# Substitutions in a minibinder against a Paenibacillus VOC domain-containing protein

The surface covered by the binder, on a VOC domain-containing protein from Paenibacillus, consisted of largely hydrophobic strands bordered by loops bearing both nonpolar and charged side chains. The binder was a 64-residue minibinder with two helices. All structures and outcomes described here were computed, not measured.

Target sequence: MMNEKEATLIKPELGGYFLYVRDLKKAIQMYCSLFEFPVKEEEVLFGHLYFMPNGIIIDSNDMEGRPIPEWLPVSLKLSTTDINTAFNYVQELGFNIVYGIDRSPIVSWFLFKDPDGNTLMMCEDHK

Starting binder sequence: GEYEGAPDSPYAAMLFKTLRKYIKYAKREGIDMKDDAKRVIKMLRRRFPKDNPEAKEIIKELKQ

Predicted complex (target, then binder):
């Protein structure tokens, strides 16, 4: 751990994560529901940006007309306290399962994607 | 619950930086920001305490 008198040029904490989407309103609804944030559509900025409190930035800029990829690598790992409930919940919200629940004594996880092809991992760490 | 009160949060810092960039660009290009300014002011007042110094400066600039 670096002490304060040796502050780094690049901070080790992530400043945010851009999540690119085609339908901004639909994505805000899905991701705010996923994280249980209230939906505040009046807080869309400049017609294309939505800042969530957890550091995800939903952005529709330059996405119109781009083909949806068939496959993308996992770009974002999320945490849950209950993998089975999360598995059902993401499907209720309109996400599609890419890979069903893999269970082990130390971790359970599954992969899912949004309508734009963004692929996410949901993970439960077992204690 | 709403959490955006910490002035040193990296997520808040990115929001403030993005807003300052857009304001600077709009002023340079003569772009009308009236509707965006209303949205930004309302959001900042909801997410940050009244005395947050960066939010206050941005709100003041948007009201000019």
């Amino acid at each position: 751990m670096m002490n304060e008198k040796e502050a780094t040029l690049i901070k080790p904490e992530l400043g945010g994560y851009f999540l690119y989407v085609r339908d901004l309103k639909k994505a805000i609804q899905m991701y705010c529901s996923l994280f249980e944030f209230p939906v505040k559509e009046e807080e869309v900025l400049f017609g294309h940006l939505y800042f969530m409190p957890n550091g995800i930035i939903i952005d529709s800029n330059d996405m119109e007309g781009r083909p949806i990829p068939e496959w993308l690598p996992v770009s974002l790992k999320l945490s849950t306290t209950d993998i089975n409930t999360a598995f059902n919940y993401v499907q209720e919200l309109g996400f599609n399962i890419v890979y069903g629940i893999d269970r082990s004594p130390i971790v359970s996880w599954f992969l899912f994607k949004d309508p734009d092809g963004n692929t996410l991992m949901m993970c439960e760490d077992h204690k | 619950g709403e959490y955006e009160g910490a002035p040193d949060s990296p997520y808040a810092a990115m929001l403030f930086k993005t807003l300052r960039k857009y304001i600077k660009y709009a002023k340079r290009e003569g772009i009308d920001m009236k509707d965006d300014a209303k949205r930004v002011i309302k959001m900042l007042r909801r997410r940050f305490p009244k005395d947050n110094p960066e939010a206050k400066e941005i709100i003041k600039e948007l009201k000019q």

Each variant was built on and compared with the template, the best design up to that point. The first template was the starting design, which could not be placed on the target with confidence.

## 1. Arg39His and Arg46Gln

Both substitutions replaced arginines in binder helix 2, whose contacts were unknown. In this variant, predicted recognition of the target was poorer, and the template was kept. The variant also lacked a reliable pose, so no contact could explain the decline.

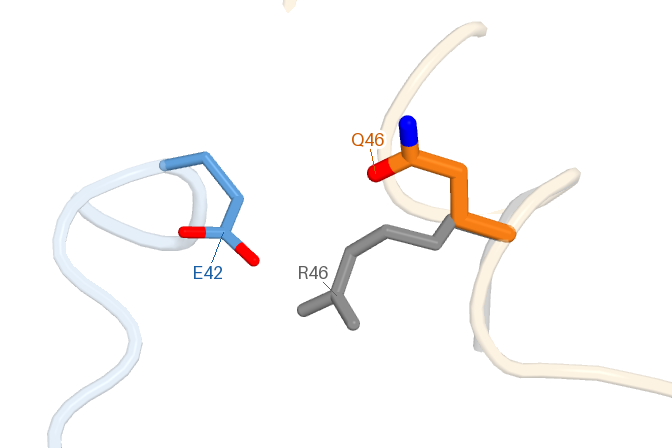
Arg46Gln near target Glu42, with the old binder laid onto the new pose; the old side chain is gray, the new one orange and target residues blue. The close-ups each come from a single predicted structure, whose polar contacts are dashed; the discussion ignores those that don't recur across predictions.

## 2. Gly5Pro, Met14Glu and Lys34Glu

These substitutions fell in the binder's opening loop, helix 1 and helix 2, respectively, at positions with no assignable contacts. Modelled binding was roughly preserved, and the template stayed. Because neither design docked convincingly, the tie said little about these positions.

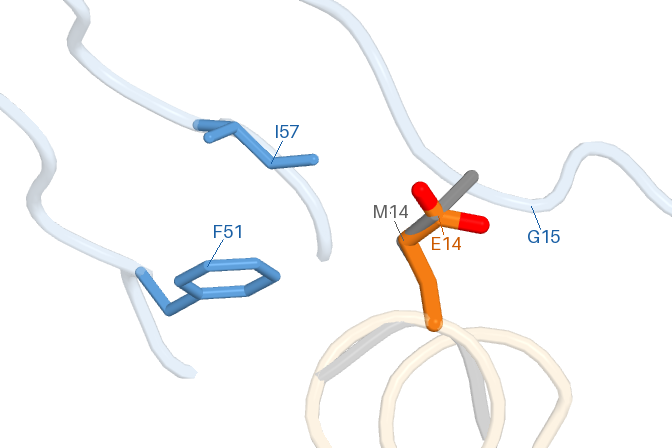
Met14Glu with target Gly15, Phe51 and Ile57.

## 3. Tyr22Glu, Ala26His and Arg39Lys

Binder Tyr22 and Ala26 lay in helix 1 and Arg39 in helix 2, all without established partners. Compared with the template, the variant was predicted to enhance affinity, and it became the new template.

A credible pose emerged. Binder Glu22 rested against target Phe46 and Leu49 and hydrogen-bonded to target His48. Binder His26 also met target Phe46, while binder Lys39 only grazed target Glu42, Val44 and Leu45. Glutamate probably suited this site because its methylenes can cover nonpolar groups while its carboxylate accepts a hydrogen bond, although the three substitutions were not separated.

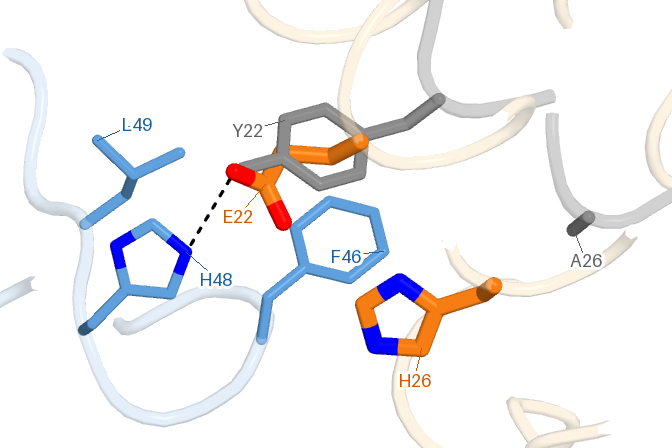
Tyr22Glu and Ala26His with target Phe46, His48 and Leu49.

## 4. Glu22Asp

This substitution shortened the helix 1 side chain that contacted target Phe46, His48 and Leu49. It was a large loss for predicted binding and was discarded. The binder no longer had a dependable placement. Since the charge was unchanged, reach or aspartate's weaker helix preference was the likely cause.

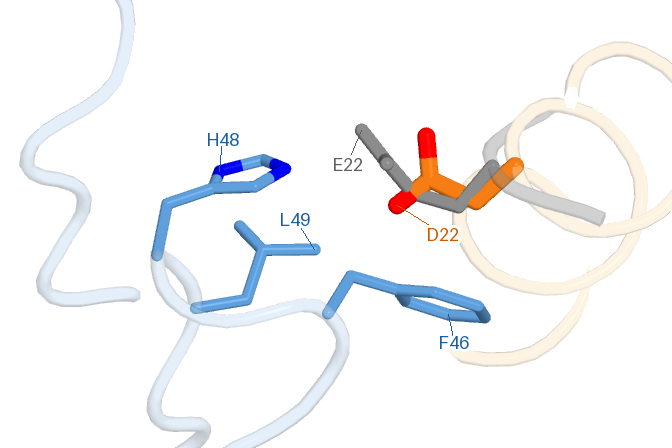
Glu22Asp with target Phe46, His48 and Leu49.

## 5. Leu19Met, Glu22Asp and Lys39Leu

In the template, binder Leu19 lay against target Phe51, binder Glu22 engaged target Phe46, His48 and Leu49, and binder Lys39 skimmed the neighboring loop. The sequence containing these substitutions bound far more loosely in the model and was dropped. Its pose was uncertain. Glu22Asp alone had done as much, so the other substitutions could not be judged.

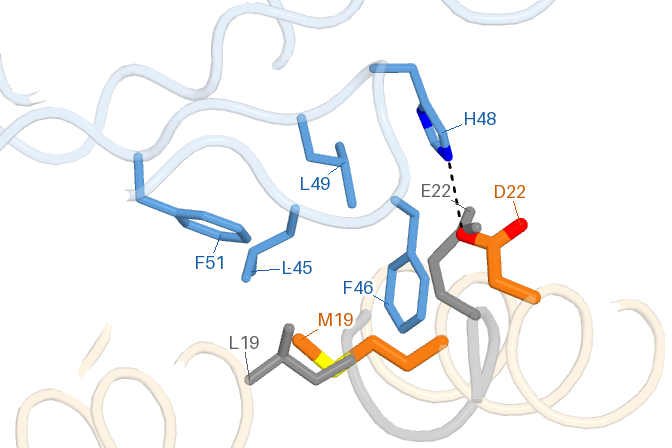
Glu22Asp and Leu19Met with target Leu45, Phe46, His48, Leu49 and Phe51.

## 6. Glu2Trp and Arg47Glu

Binder Glu2, in the opening loop, brushed target Pro53. Binder Arg47, in helix 2, formed a salt bridge with target Glu43, lay against target Phe51 and hydrogen-bonded to its backbone. The model suggested that the pair strongly hindered recognition, and the template was retained.

No trustworthy pose remained. Glutamate at position 47 could not donate that hydrogen bond and would probably repel target Glu43, but the tryptophan may also have contributed.

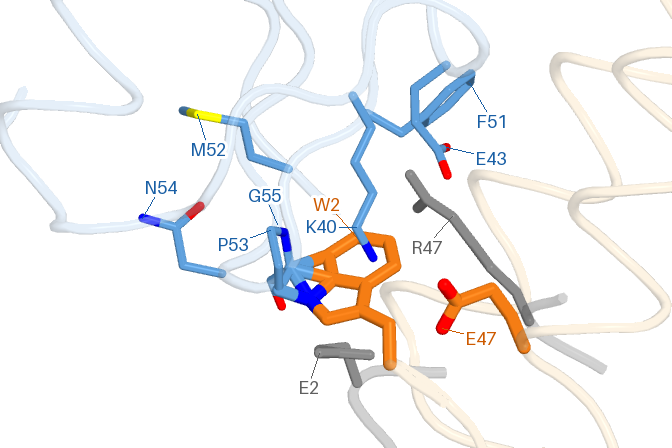
Glu2Trp and Arg47Glu with target Lys40, Glu43, Phe51 and Pro53.

## 7. Ala13Arg and Met33Phe

Neither binder Ala13, in helix 1, nor Met33, in the loop between the helices, made a consistent target contact. In this variant, predicted recognition was far better, and both substitutions entered the template.

Binder Arg13 formed a salt bridge with target Glu13, despite lying near the like-charged target Lys11, and binder Phe33 settled against target Phe46. Binder Tyr11 gained contact with target Phe51 and a main-chain hydrogen bond with target Gly15, and binder Tyr3 reached target Pro53. Contacts of binder Tyr11 with target Asn54 and binder Met43 with target Leu45 disappeared. The new ion pair and aromatic contact plausibly secured opposite ends of the site, though their shares were unresolved.

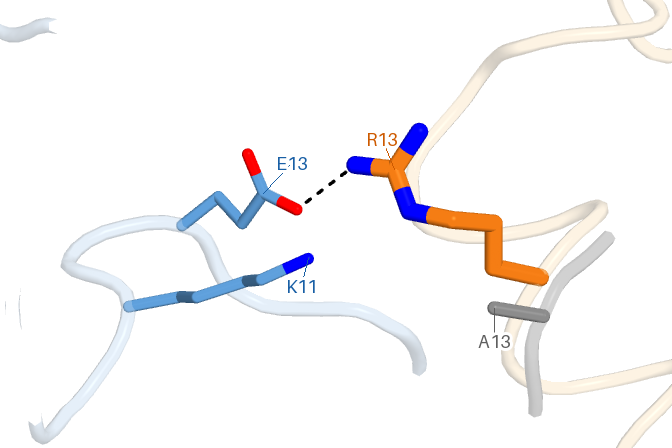
Ala13Arg with target Lys11 and Glu13.

## 8. Pro10Gly and Thr18Val

In helix 1, binder Pro10 touched target Glu13, and binder Thr18 sat on target Leu49 and Phe51. Modelled binding was greatly diminished, and the variant was set aside.

Binder Val18 kept the threonine's partners, while binder Gly10 exchanged the ring's packing for a backbone hydrogen bond to target Glu13. Added flexibility at the start of the helix or loss of the threonine hydroxyl may have mattered, but the contacts did not explain so large a decline.

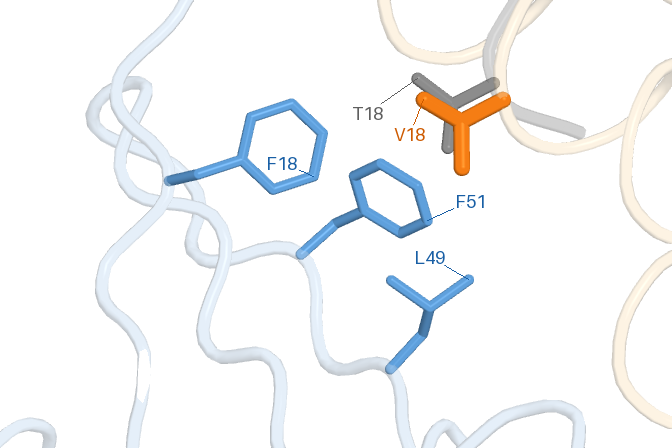
Thr18Val with target Phe18, Leu49 and Phe51.

## 9. Val40Ala

Binder Val40, in helix 2, contacted target Leu45 and Phe46. Relative to the template, alanine was predicted to reduce affinity and was not adopted.

Binder Ala40 reached only target Leu45, which binder Met43 now also touched. The binder's Arg13 salt bridge and its Tyr3 contact with target Pro53 were lost. A lone methyl group was probably too small to cover both hydrophobic loop residues.

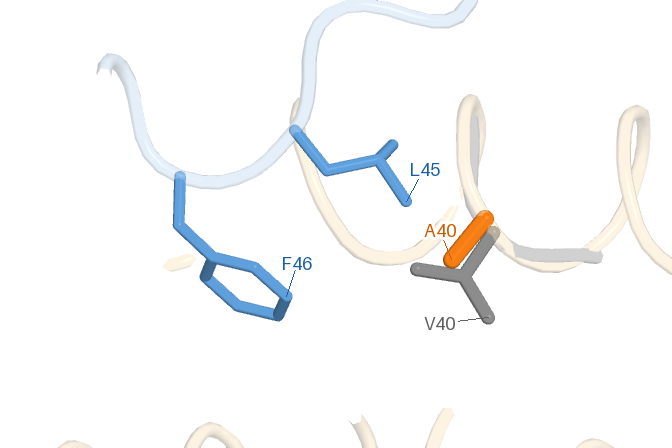
Val40Ala with target Leu45 and Phe46.

## 10. Met14Glu

Binder Met14, in helix 1, lay over target Gly15. Its replacement was a large loss for computed binding, and the template stood.

Binder Glu14 still touched the glycine, but nearby binder Tyr11 lost its hydrogen bonds to the backbone of target Gly15 and Met52 and its contact with target Phe51, meeting target Asn54 instead. A partly buried carboxylate probably unsettled this region. In variant 2, the same substitution had had no established interface to disturb.

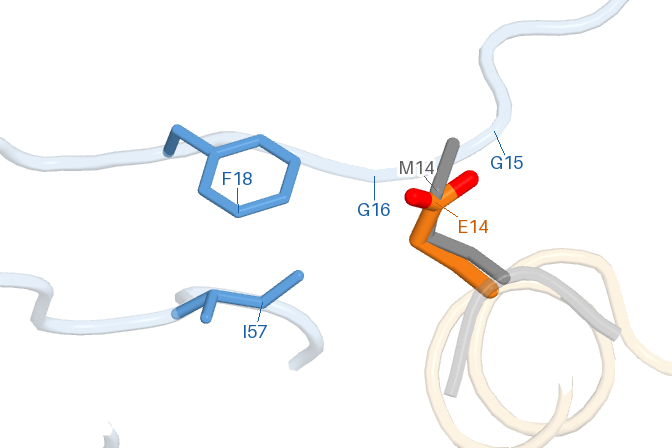
Met14Glu with target Gly15, Gly16, Phe18 and Ile57.

## 11. Glu2Phe and Pro10Leu

Binder Glu2 made only glancing contact with target Lys40 and Pro53, and binder Pro10 adjoined target Glu13. The sequence containing both substitutions was predicted to bind much more loosely and was not carried forward.

Binder Phe2 spread over target Leu14, Gly15, Gly16, Asn54 and Gly55, and binder Leu10 touched target Lys11 and Glu13. However, binder Arg13 lost its salt bridge, binder Tyr3 left target Pro53, and binder Met14 moved from target Gly15 to Phe18. The added hydrophobic bulk appeared to displace more useful interactions.

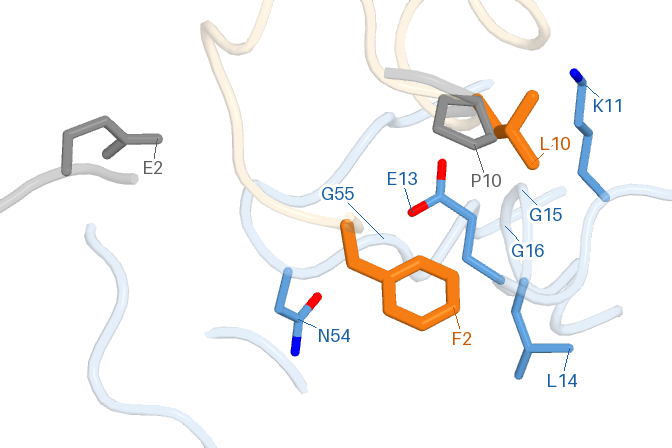
Glu2Phe and Pro10Leu with target Lys11, Glu13, Leu14, Gly15 and Asn54, the old binder laid onto the new pose.

## 12. His26Phe, Met43Lys and Arg46Glu

Binder His26 contacted target Phe46, and binder Met43 contacted target Glu43. Binder Arg46 formed a salt bridge with that glutamate while lying against the like-charged target Lys40. The model suggested that these substitutions severely hindered recognition, and none was kept.

The binder could no longer be placed reliably. Charge reversal beside target Glu43 was a plausible cause, but it was not tested alone.

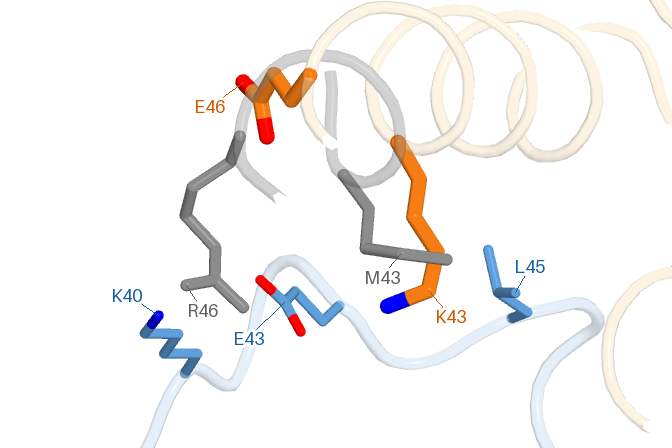
Met43Lys and Arg46Glu with target Lys40, Glu43 and Leu45.

## 13. Leu15Ile

Binder Leu15, in helix 1, rested on target Phe51. In the Leu15Ile variant, predicted recognition was better, and it became the template.

Isoleucine kept the same partner, while binder Tyr3 lost contact with target Pro53. The β-branched side chain may have fitted the ring more closely, although the contacts themselves did not account for the gain.

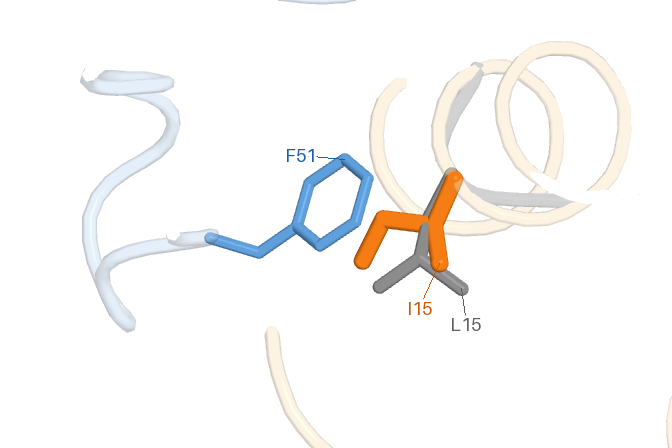
Leu15Ile with target Phe51.

## 14. Leu19Val, Arg46Gln and Arg47Ser

Binder Leu19 and Arg47 both contacted target Phe51, the arginine also hydrogen-bonding to its backbone. Binder Arg46 lay against target Lys40 and paired with target Glu43. Computed binding was sharply diminished, and the template was unchanged.

Binder Val19 still reached target Phe51, but binder Gln46 and Ser47 made no lasting contacts, and binder Met43 left target Glu43. Shorter, neutral side chains probably released this end of helix 2, though an effect of the valine could not be excluded.

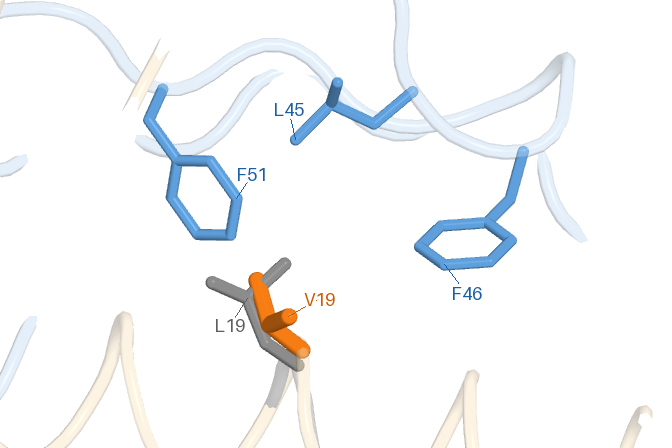
Leu19Val with target Leu45, Phe46 and Phe51.

## 15. Thr18Trp

Binder Thr18 faced the target strands at Leu49 and Phe51. Compared with the template, tryptophan was predicted to reduce affinity greatly and was rejected. No convincing pose was obtained, suggesting that a site that accommodated threonine or valine had no room for an indole ring.

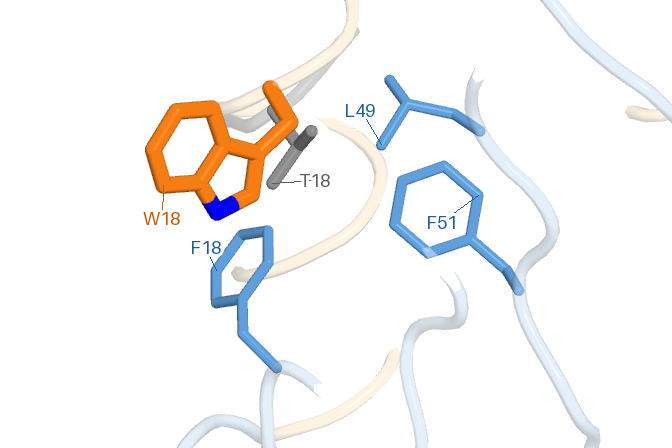
Thr18Trp with target Phe18, Leu49 and Phe51.

## 16. Glu22Phe

Binder Glu22 lay against target Phe46, His48 and Leu49 and hydrogen-bonded to the histidine. The substitution was a loss for predicted binding, so glutamate remained.

Binder Phe22 touched the same residues without the hydrogen bond. Binder Phe33 lost target Phe46, and binder Met43 gained target Phe51. Together with the larger loss for aspartate, this suggested that reach mattered most here and the polar tip added a further benefit.

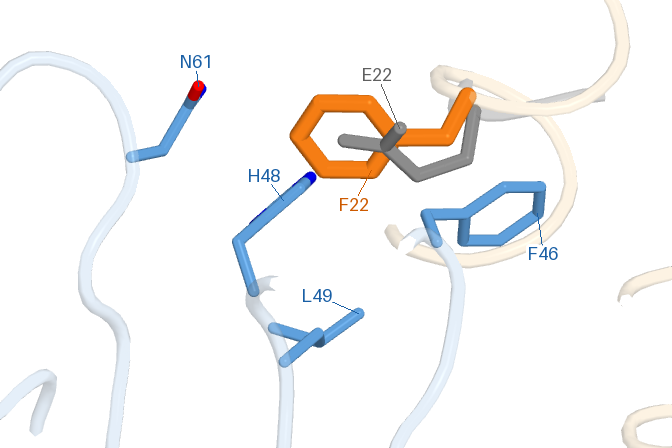
Glu22Phe with target Phe46, His48, Leu49 and Asn61.

## 17. His26Trp, Asp36Leu and Arg47Leu

Binder His26 and, in helix 2, Asp36 contacted target Phe46, with the aspartate hydrogen-bonded to its backbone. Binder Arg47 engaged target Phe51 in a similar way. The sequence containing these substitutions bound far more loosely in the model and was discarded.

Its placement was unreliable. Leucine side chains could not supply the hydrogen bonds, and tryptophan may have crowded target Phe46, but no single cause was isolated.

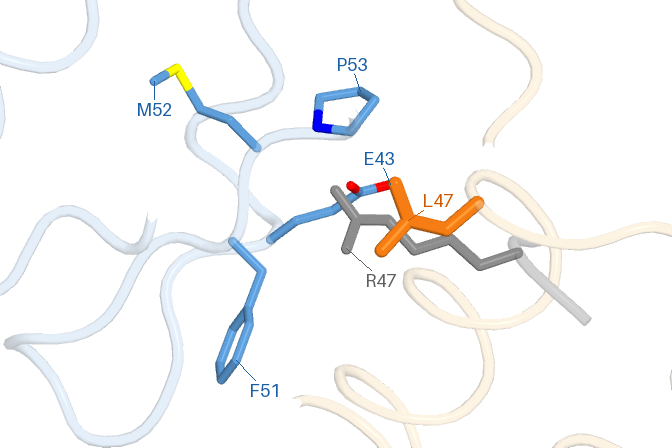
Arg47Leu with target Glu43, Phe51, Met52 and Pro53.

## 18. Phe16Leu and Lys24Arg

Neither helix 1 residue touched the target consistently. The model suggested that the pair hindered recognition, and the template was retained.

The new side chains also stayed clear of the target, while binder Lys39 gained contact with target Leu45 and binder Met43 with target Phe51. These contacts did not explain the loss, which may have reflected altered packing within the binder.

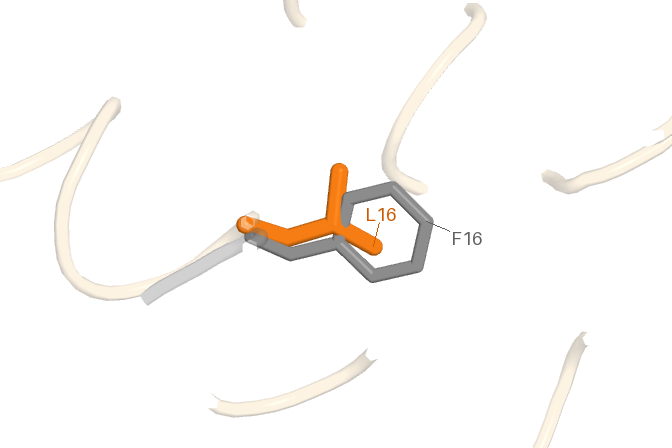
Phe16Leu, with no target residue close enough to be drawn.

## 19. Ile15Leu and Glu22Asp

Binder Ile15 contacted target Phe51, and binder Glu22 engaged target Phe46, His48 and Leu49. In this variant, predicted recognition was far poorer, and the template was kept. The pose again became uncertain. Leucine at position 15 had supported a well-defined complex earlier, so Glu22Asp was probably the main cause.

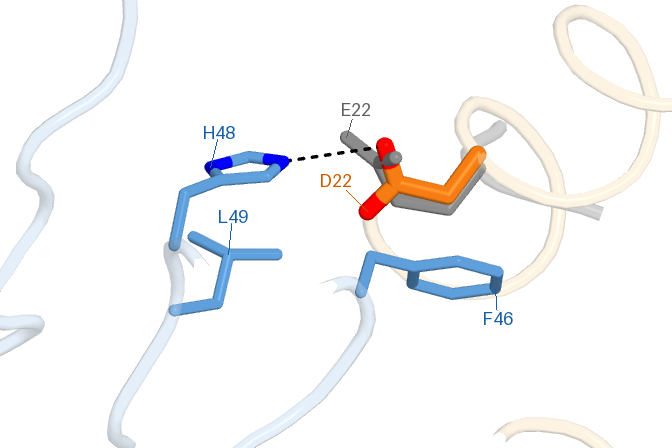
Glu22Asp with target Phe46, His48 and Leu49.

## The best design and what the target favored

Variant 13 was the best design overall, with a confidently modelled interface and far better predicted binding than the start. It carried Ala13Arg, Leu15Ile, Tyr22Glu, Ala26His, Met33Phe and Arg39Lys.

Final binder sequence: GEYEGAPDSPYARMIFKTLRKEIKYHKREGIDFKDDAKKVIKMLRRRFPKDNPEAKEIIKELKQ

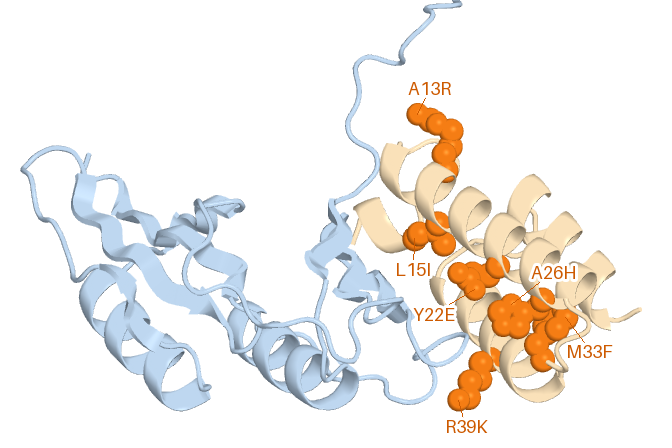
The final complex, with the target pale blue, the binder pale orange and side chains that differ from the start shown as orange spheres.

The predictions favored close coverage of two target phenylalanines. Target Phe51 was met by binder Tyr11, Ile15, Leu19, Arg47 and a compact residue at position 18. Target Phe46 was surrounded by binder Glu22, His26, Phe33, Asp36 and Val40. Single substitutions supported isoleucine over leucine at binder position 15, valine over alanine at 40, and methionine over glutamate at 14, beside the backbone hydrogen bonds of binder Tyr11.

Among polar residues, the predictions most clearly favored binder Glu22, long enough to pack and hydrogen-bond to target His48. Evidence from combined substitutions also favored binder Arg13 facing target Glu13, binder Arg46 facing target Glu43, and binder Asp36 and Arg47 bonding to the target backbone. The predictions disfavored shortening binder residues 22 or 40, placing a large ring at 18 or an acid at 14, and, less certainly, replacing Pro10 or trading polar contacts for hydrophobic bulk.